Replacements in a minibinder against a Flavobacteriaceae cAMP-binding protein

The target is a Flavobacteriaceae protein annotated as "cAMP-binding proteins-catabolite gene activator and regulatory subunit of cAMP-dependent protein kinases".

Target sequence: MGDPNFDFFKSKFHVSKDTYKILQSLALKRKLKSGEVLIKQGEKSKKIAFLVSGLMRAYSTLESGKQITKNIFRPISFVGGFSSIIKDKPSHLCYEALVDALVFEVNFDEFSKICNTNIEVSNLYNRILEYVFIMYEKKQLATMALNGTERYLLLKK

Starting binder sequence: MFDFDKVDTSGFTEKQKKVFEIAKKQMEEAEKNGGTLDSAYGVLDMSDEDFFFWEALFELYVHNN

Modelled complex:
């Protein structure tokens, strides 16, 4: 008993306590106030955050000043601009807390280096990617259902 | 401009109707209170399916308002 984050990681990813401790040693605990930004649009960032309480969003700001929300994150999820990190490019999106939030952030370059020399950490990374992909697929299916309703509303007009 | 009152919910499942009412209440209250969500409690206890439906409603609302 005692560490619900380890319980989640063990349950979802079958990670050993020793492997989990490696990830834990890289993590920085951060408390974010509502409206506080973790990653700014245009910033080169290597941050990946494990969201354990609260809500966060990813959004972009158009030239007009209008904000377009791309993702909302709730516990338990992984927050960050993964594509930009992999391509070594500035973030396309701003990541901010919608309500007071608690995250554990990891520098992806440090994590990735450990994956190169530790197969159990690399296997953990693979299982995290599978989890994120499944959640993304669930979102796409839900969005498709609502798009059908939106089309119906346009036809009634 | 997206308006919750103009959405035809007749094709929604009972679960989707419940989520729709939660989203409508939260987003209309946030608008009255300066655009900030007050609480995430109802959202935290949703199934993945219900949460992603809630999120799609939020995106529709934000994109059209």
């Amino acid at each position: 008993m005692g560490d619900p984050n380890f319980d989640f990681f063990k349950s979802k990813f079958h990670v050993s306590k020793d492997t989990y401790k490696i990830l834990q040693s890289l993590a920085l605990k951060r408390k974010l106030k509502s409206g506080e930004v973790l990653i700014k649009q245009g910033e080169k960032s290597k941050k990946i955050a494990f969201l354990v309480s609260g809500l966060m969003r990813a959004y972009s700001t158009l030239e007009s000043g209008k904000q377009i929300t791309k993702n909302i994150f709730r516990p338990i999820s992984f927050v960050g601009g993964f594509s930009s990190i992999i391509k070594d490019k500035p973030s396309h999106l701003c990541y901010e807390a919608l309500v007071d939030a608690l995250v554990f952030e990891v520098n992806f370059d440090e994590f990735s280096k450990i994956c190169n020399t530790n197969i159990e950490v690399s296997n953990l990374y693979n299982r995290i990617l599978e989890y994120v992909f499944i959640m993304y697929e669930k979102k796409q299916l839900a969005t498709m259902a609502l798009n059908g309703t939106e089309r119906y509303l346009l036809l009634k007009k | 401009m997206f308006d919750f009152d103009k959405v035809d919910t007749s094709g929604f499942t009972e679960k989707q109707k419940k989520v729709f009412e939660i989203a409508k209440k939260q987003m209309e209250e946030a608008e009255k209170n300066g655009g900030t969500l007050d609480s995430a409690y109802g959202v935290l206890d949703m199934s993945d399916e219900d949460f992603f439906f809630w999120e799609a409603l939020f995106e529709l609302y934000v994109h059209n308002n």

All structures and binding outcomes here are computed predictions, not measurements.

The first trial makes V43Y+F51K in the starting binder, which serves as the baseline. V43, in a binder loop, rests on target L55 and hydrogen-bonds through its backbone to target R74. F51, in the binder's second helix, lies against target I72 and R74. By the model's reckoning, the variant is a weaker binder than the baseline, and it is dropped. It cannot be placed reliably on the target, so its contacts are unknown. Lysine may be repelled by target R74, or tyrosine may crowd target L55.

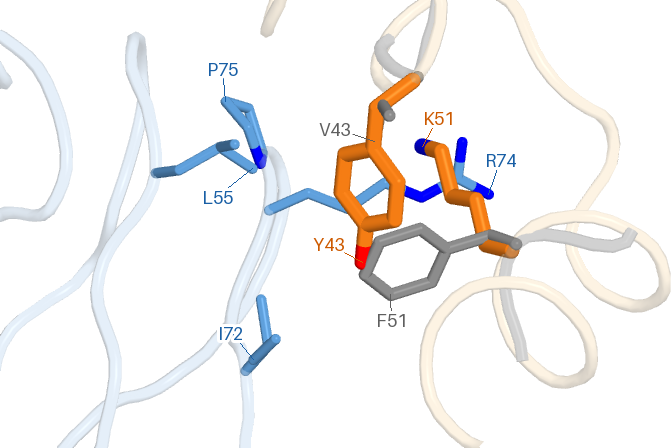
V43Y+F51K laid onto the baseline pose near target L55, I72, R74 and P75, with old side chains gray, new ones orange and target residues blue. In every panel, a dashed line is a polar contact in that particular model; some don't hold up in repeat predictions, and the text doesn't count them.

The second trial is H63N. Binder H63 meets a target strand, touching I68 and hydrogen-bonding to K66 and the backbone of T69. Relative to the baseline, H63N makes the predicted interaction stronger, and the variant becomes the baseline. Asparagine keeps the same contacts. Elsewhere, binder E59 gains contact with target T69 and a hydrogen bond to the target N71 backbone, binder F12 reaches target L146, and binder F58 leaves target T69. The smaller side chain may let the helix settle better along the strand.

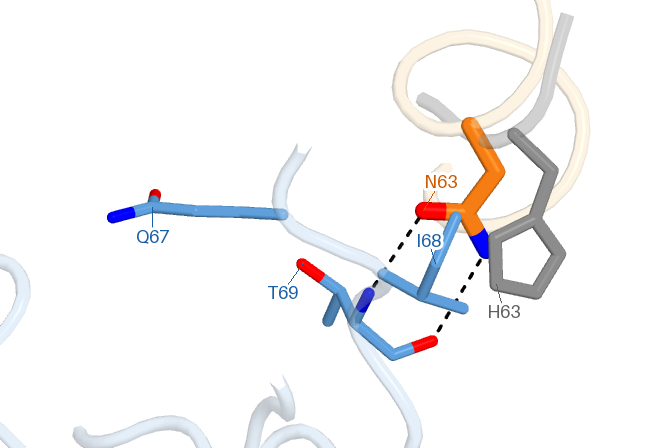
H63N beside target Q67, I68 and T69.

The third trial is S39V+L60A+N63H. Binder S39 grazes target L55 and V99, binder L60 lies against target E150, and binder N63 holds the strand. For this variant, predicted association is strongly disfavored relative to the baseline, which stays. No dependable pose emerges. Restoring histidine probably gives back the previous gain, but the share of each replacement in so large a loss is unknown.

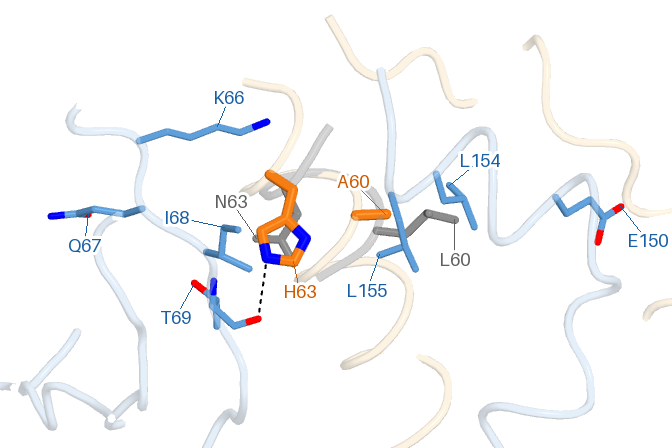
N63H and L60A with target K66 to T69, E150, L154 and L155.

The fourth trial, F51Y+L60R, changes the binder ring that lies on target I72 and R74 and the leucine beside target E150. Binding drops, per the model, and neither replacement is kept. Y51 still touches target R74 but trades its packing against target I72 for a hydrogen bond to that residue's backbone. R60 touches target L146, hydrogen-bonds to target N147 and forms a salt bridge with target E150. Meanwhile, binder S47 loses a backbone hydrogen bond to target R74. Polar groups must shed water to pair up, and these new bonds may not repay that cost.

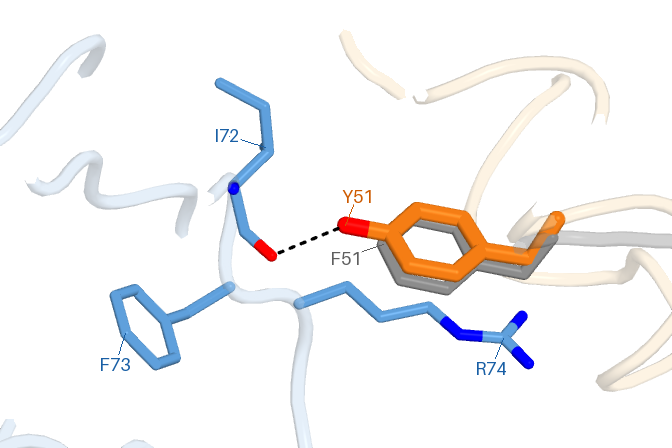
F51Y beside target I72, F73 and R74.

The fifth trial is K6E+Y61W. Binder K6, in a loop, only brushes target L153, and binder Y61 has no lasting target contact. In this variant, predicted recognition of the target is poorer, so the baseline stands. Neither new side chain holds on to the target, and the binder shifts position. The contacts do not explain the loss.

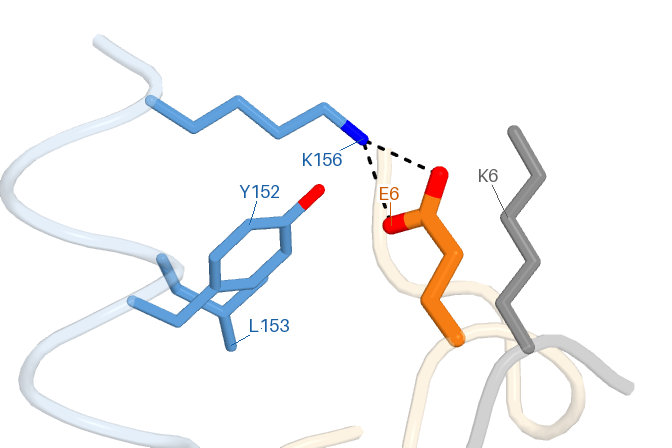
K6E near target Y152, L153 and K156.

The sixth trial is F52L+F53Y. Both binder rings face a helical part of the target, F52 against its M135, K138 and K139, and F53 against its L146. Our model suggests that the pair hinders recognition of the target, and it is set aside. L52 keeps the target lysines but misses M135, Y53 stays on target L146, and binder D48 loses its salt bridge to target K138. Leucine may cover this patch less fully than a ring, although the added hydroxyl at 53 could also contribute.

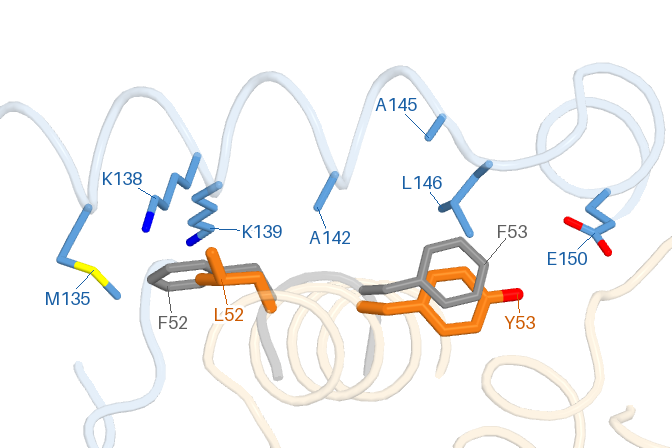
F52L+F53Y among target M135, K138, K139, A142 and L146.

The seventh trial is F52Y alone, again at the ring facing target M135, K138 and K139. By the model's reckoning, the variant is about as good a binder as the baseline, which keeps F52. Tyrosine preserves these contacts, consistent with either aromatic ring fitting against methionine and the hydrocarbon stems of the lysines.

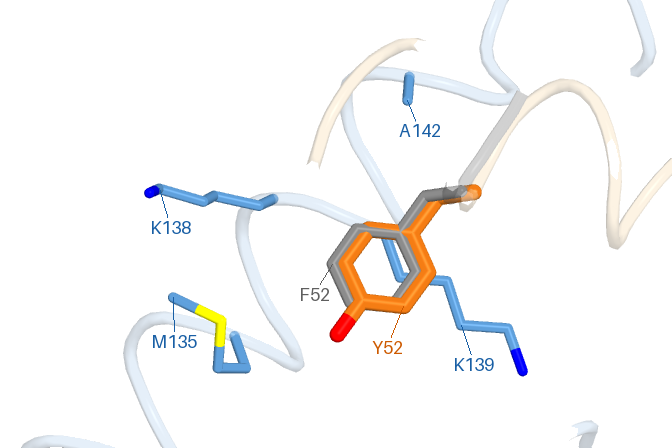
F52Y beside target M135, K138, K139 and A142.

The eighth trial is L37A+L57Q. Binder L37, in a loop, lightly touches target L55, L98 and V99, while binder L57 sits on target L146. Relative to the baseline, the pair makes the predicted interaction much weaker and is discarded. A37 has no persistent contact, Q57 only skims target L146, and the pose moves, with binder E55 and E59 losing their contacts to target N71. Loss of hydrophobic surface is a plausible cause, though either leucine could be the more important one.

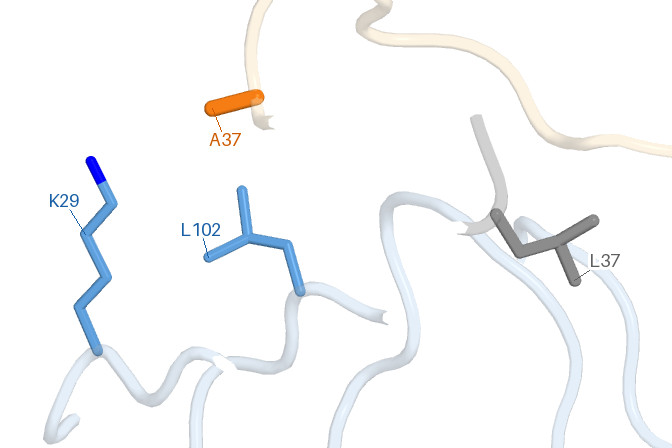
L37A, with the old binder laid onto the new pose, near target K29 and L102.

The ninth trial is K6E+T36K+E59K. Binder K6 brushes target L153, binder T36 has no stable contact, and binder E59 touches target T69 and bonds to the target N71 backbone. For this variant, predicted association is favored over the baseline, and all three replacements carry forward. K59 lies along target T69 and K70 and hydrogen-bonds to the K70 backbone, despite the like charge of target K139 nearby. E6 grazes target K156, and K36 has no regular partner. The fit of lysine along the strand may explain the gain, but the trial does not isolate it.

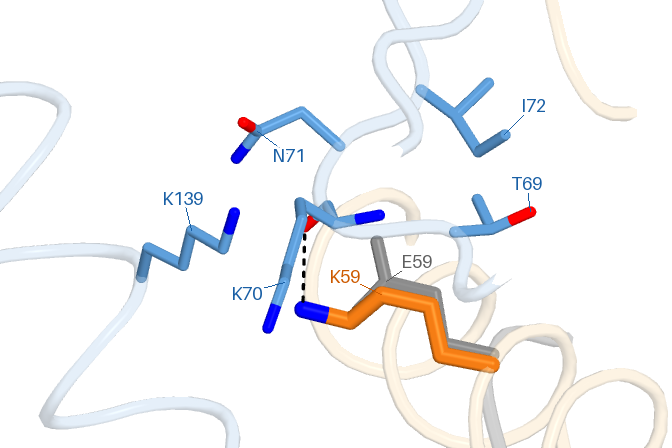
E59K with target T69, K70, N71, I72 and K139.

The tenth trial is K59I+L60A. Binder K59 has the strand contacts just described, and binder L60 now rests on target L146 and E150. Binding holds about steady, per the model, and the baseline is unchanged. I59 keeps only target T69, and A60 loses steady contact. Neither long side chain appears indispensable here, which cautions against crediting K59 alone for the previous gain.

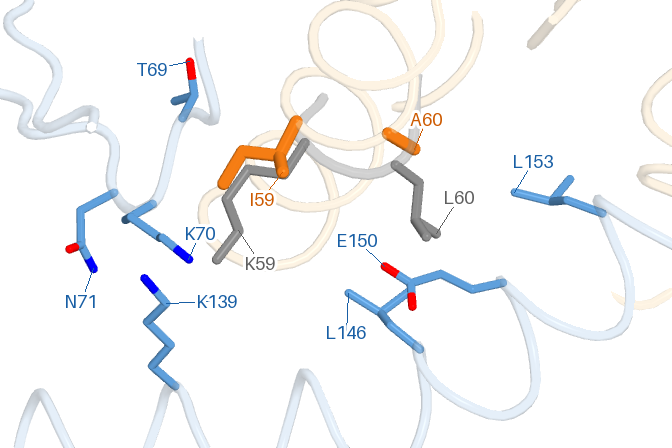
K59I+L60A near target T69, K70, K139, L146, E150 and L153.

The eleventh trial is D38L+A56Q. Binder D38, in a loop, has no lasting target contact, and binder A56, in the second helix, touches target T143. In this variant, predicted recognition is better, and it becomes the baseline. L38 brushes target V99, and Q56 brushes target L146 and E150. Binder F12 takes over from binder F2 on target L153, and binder D48 leaves target M135. Leucine may suit the nonpolar area around target V99 better than an acid, but such light contacts do not settle the cause.

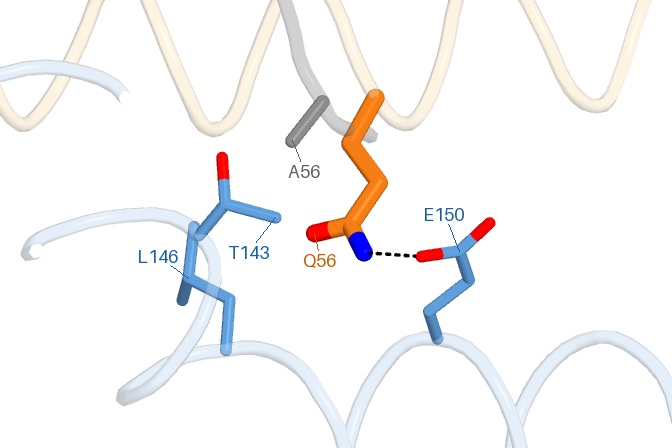
A56Q beside target T143, L146 and E150.

The twelfth trial, T13S+N65Q, changes two binder loop residues with no persistent target contact. Our model suggests that the pair has little effect on recognition, and it is not adopted. The new residues also stay off the target, so these conservative replacements probably have little to disturb.

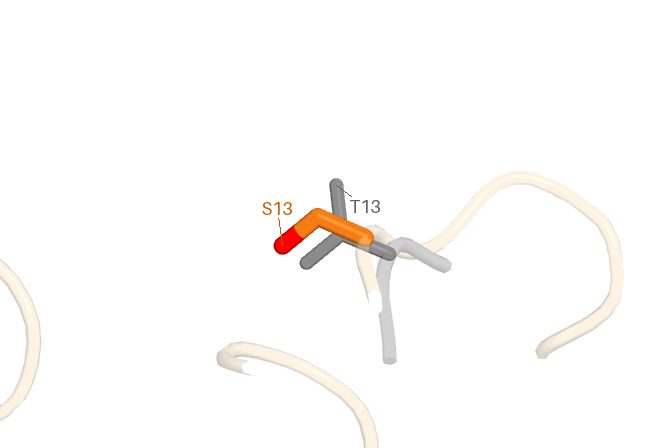
T13S, with no target residue close enough to draw.

The thirteenth trial is M1P+D48E+F58Y. Binder M1 has no stable contact, binder D48 forms salt bridges with target R74 and K138, and binder F58 lies on target I72 and L98. By the model's reckoning, the variant binds about as well as the baseline, which is retained. P1 stays free, and Y58 keeps the ring's contacts. E48 keeps the bridge to target K138 and exchanges target R74 for contact with target M135, possibly an even trade.

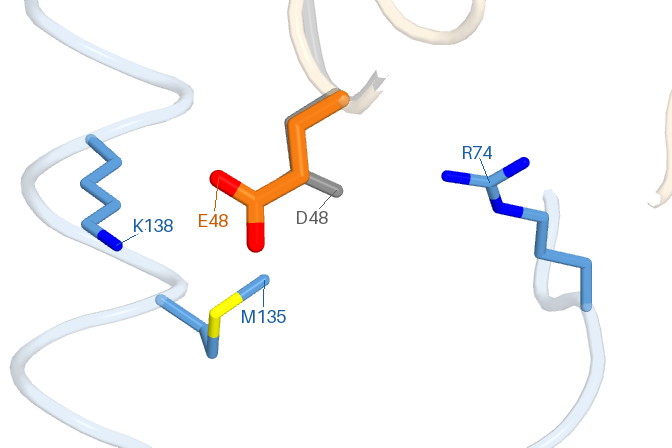
D48E with target R74, M135 and K138.

The fourteenth trial is F58Y alone, at the ring on target I72 and L98. Relative to the baseline, it makes the predicted interaction neither clearly stronger nor weaker, and F58 stays. Tyrosine meets the same residues, suggesting that the ring does the packing and the hydroxyl is simply tolerated.

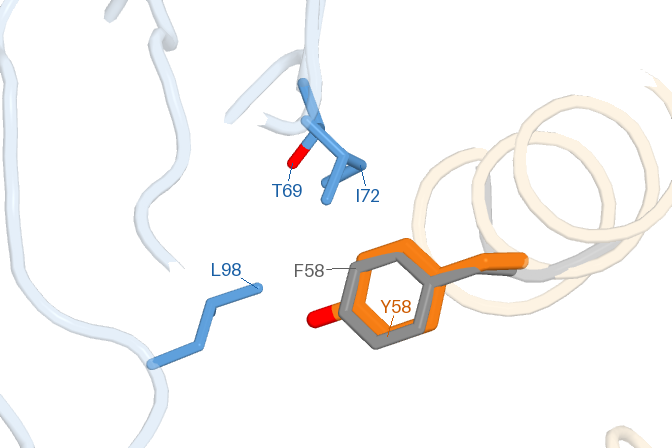
F58Y beside target T69, I72 and L98.

The fifteenth trial is D48E+V62A. Binder D48 bridges target R74 and K138, and binder V62 just reaches target T69. For this variant, predicted association is on par with the baseline, which remains in place. E48 again pairs with target K138 and touches target M135, and A62 still grazes target T69. Either acid seems to suit this positively charged spot.

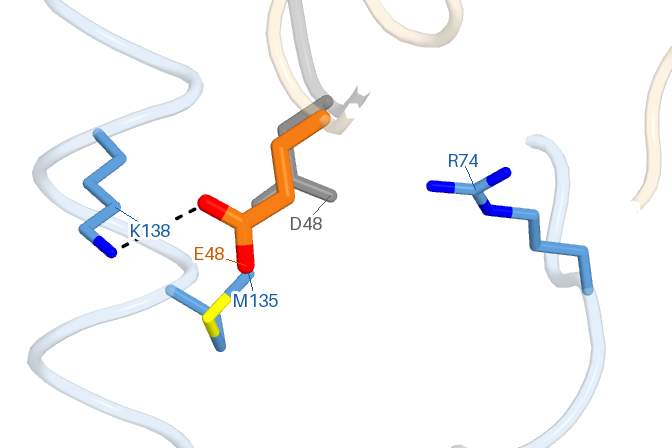
D48E near target R74, M135 and K138.

The sixteenth trial is K36E+Q56T+L60K. In the current baseline, binder K36 grazes target S34, binder Q56 grazes target L146 and E150, and binder L60 rests on target L153. Binding drops sharply, per the model, and the variant is rejected. The binder shifts, putting T56 against target E150 and K60 against target L154, and the backbones of binder V43 and L44 lose their hydrogen bonds to target R74. The altered charges may favor a pose that sacrifices this loop attachment, but no single replacement can be blamed.

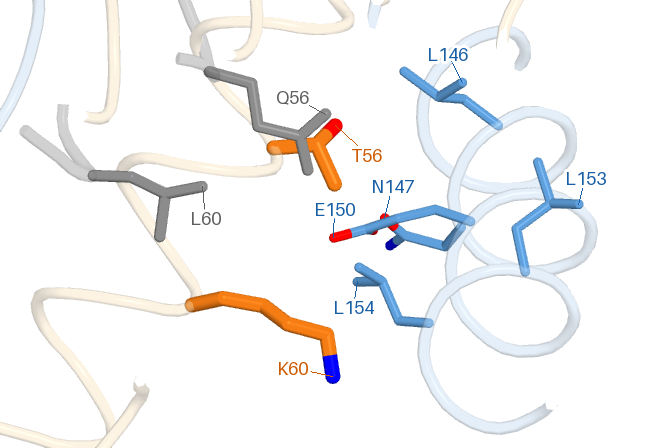
Q56T and L60K with target L146, N147, E150, L153 and L154.

The seventeenth trial is M1P+D45K. Binder M1 has no regular partner, and binder D45, in a loop, lightly touches target R74. In this variant, predicted recognition is essentially intact, and the baseline is kept. Neither new residue contacts the target steadily, which probably explains why a charge reversal so near target R74 is tolerated.

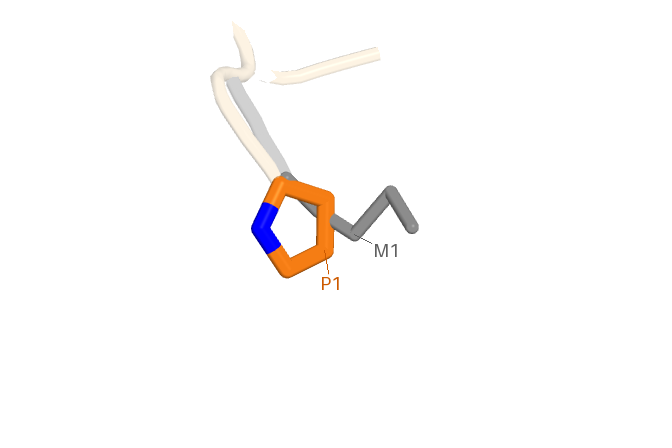
M1P, with no target residue near enough to show.

The best design overall is the baseline from the eleventh trial, carrying K6E+T36K+D38L+A56Q+E59K+H63N. It is predicted to bind far better than the starting binder, and its interface is modelled with confidence.

Final binder sequence: MFDFDEVDTSGFTEKQKKVFEIAKKQMEEAEKNGGKLLSAYGVLDMSDEDFFFWEQLFKLYVNNN

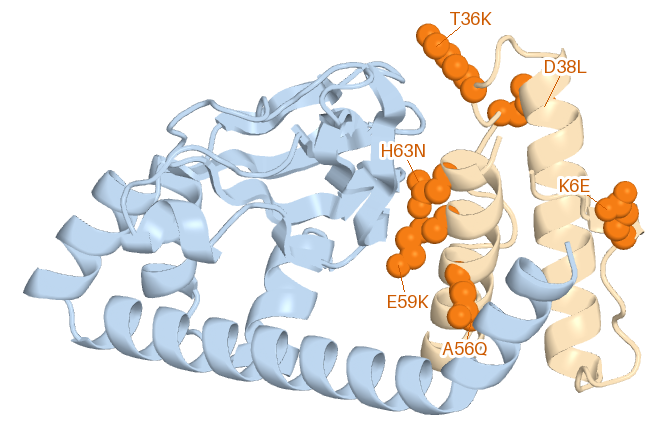
The whole final complex, with the target pale blue, the binder pale orange and side chains that differ from the start as orange spheres.

The predictions favor a binder helix with an aromatic face. Binder F51, W54 and F58 gather on target I72, binder F52 covers target K138, K139 and A142, and binder F53 meets target L146. Tyrosine is tolerated at 52 and 58. Acids complement the target's positive charges, with aspartate or glutamate at binder position 48 pairing with target K138, binder E55 with target K139 and, in the final model, binder E6 with target K157. The backbones of binder V43, L44 and M46 hold target R74. Along target K66 to K70, asparagine is favored over histidine at binder position 63, the only gain traced to a single replacement, and lysine fits at 59. Nonpolar binder residues complete the interface: L37 on target L98, A40 on target L55, and V7, F12 and L60 on target L153.

The predictions disfavor variants that put a charge or hydroxyl at binder position 51, remove the ring at 52, give up L37 and L57 together, or place a positive charge at 60. Each of these changes comes with other replacements, so they are cautions rather than isolated effects. Changes tried at binder positions 1, 13, 45, 62 and 65, which have little or no target contact, leave predicted binding about the same.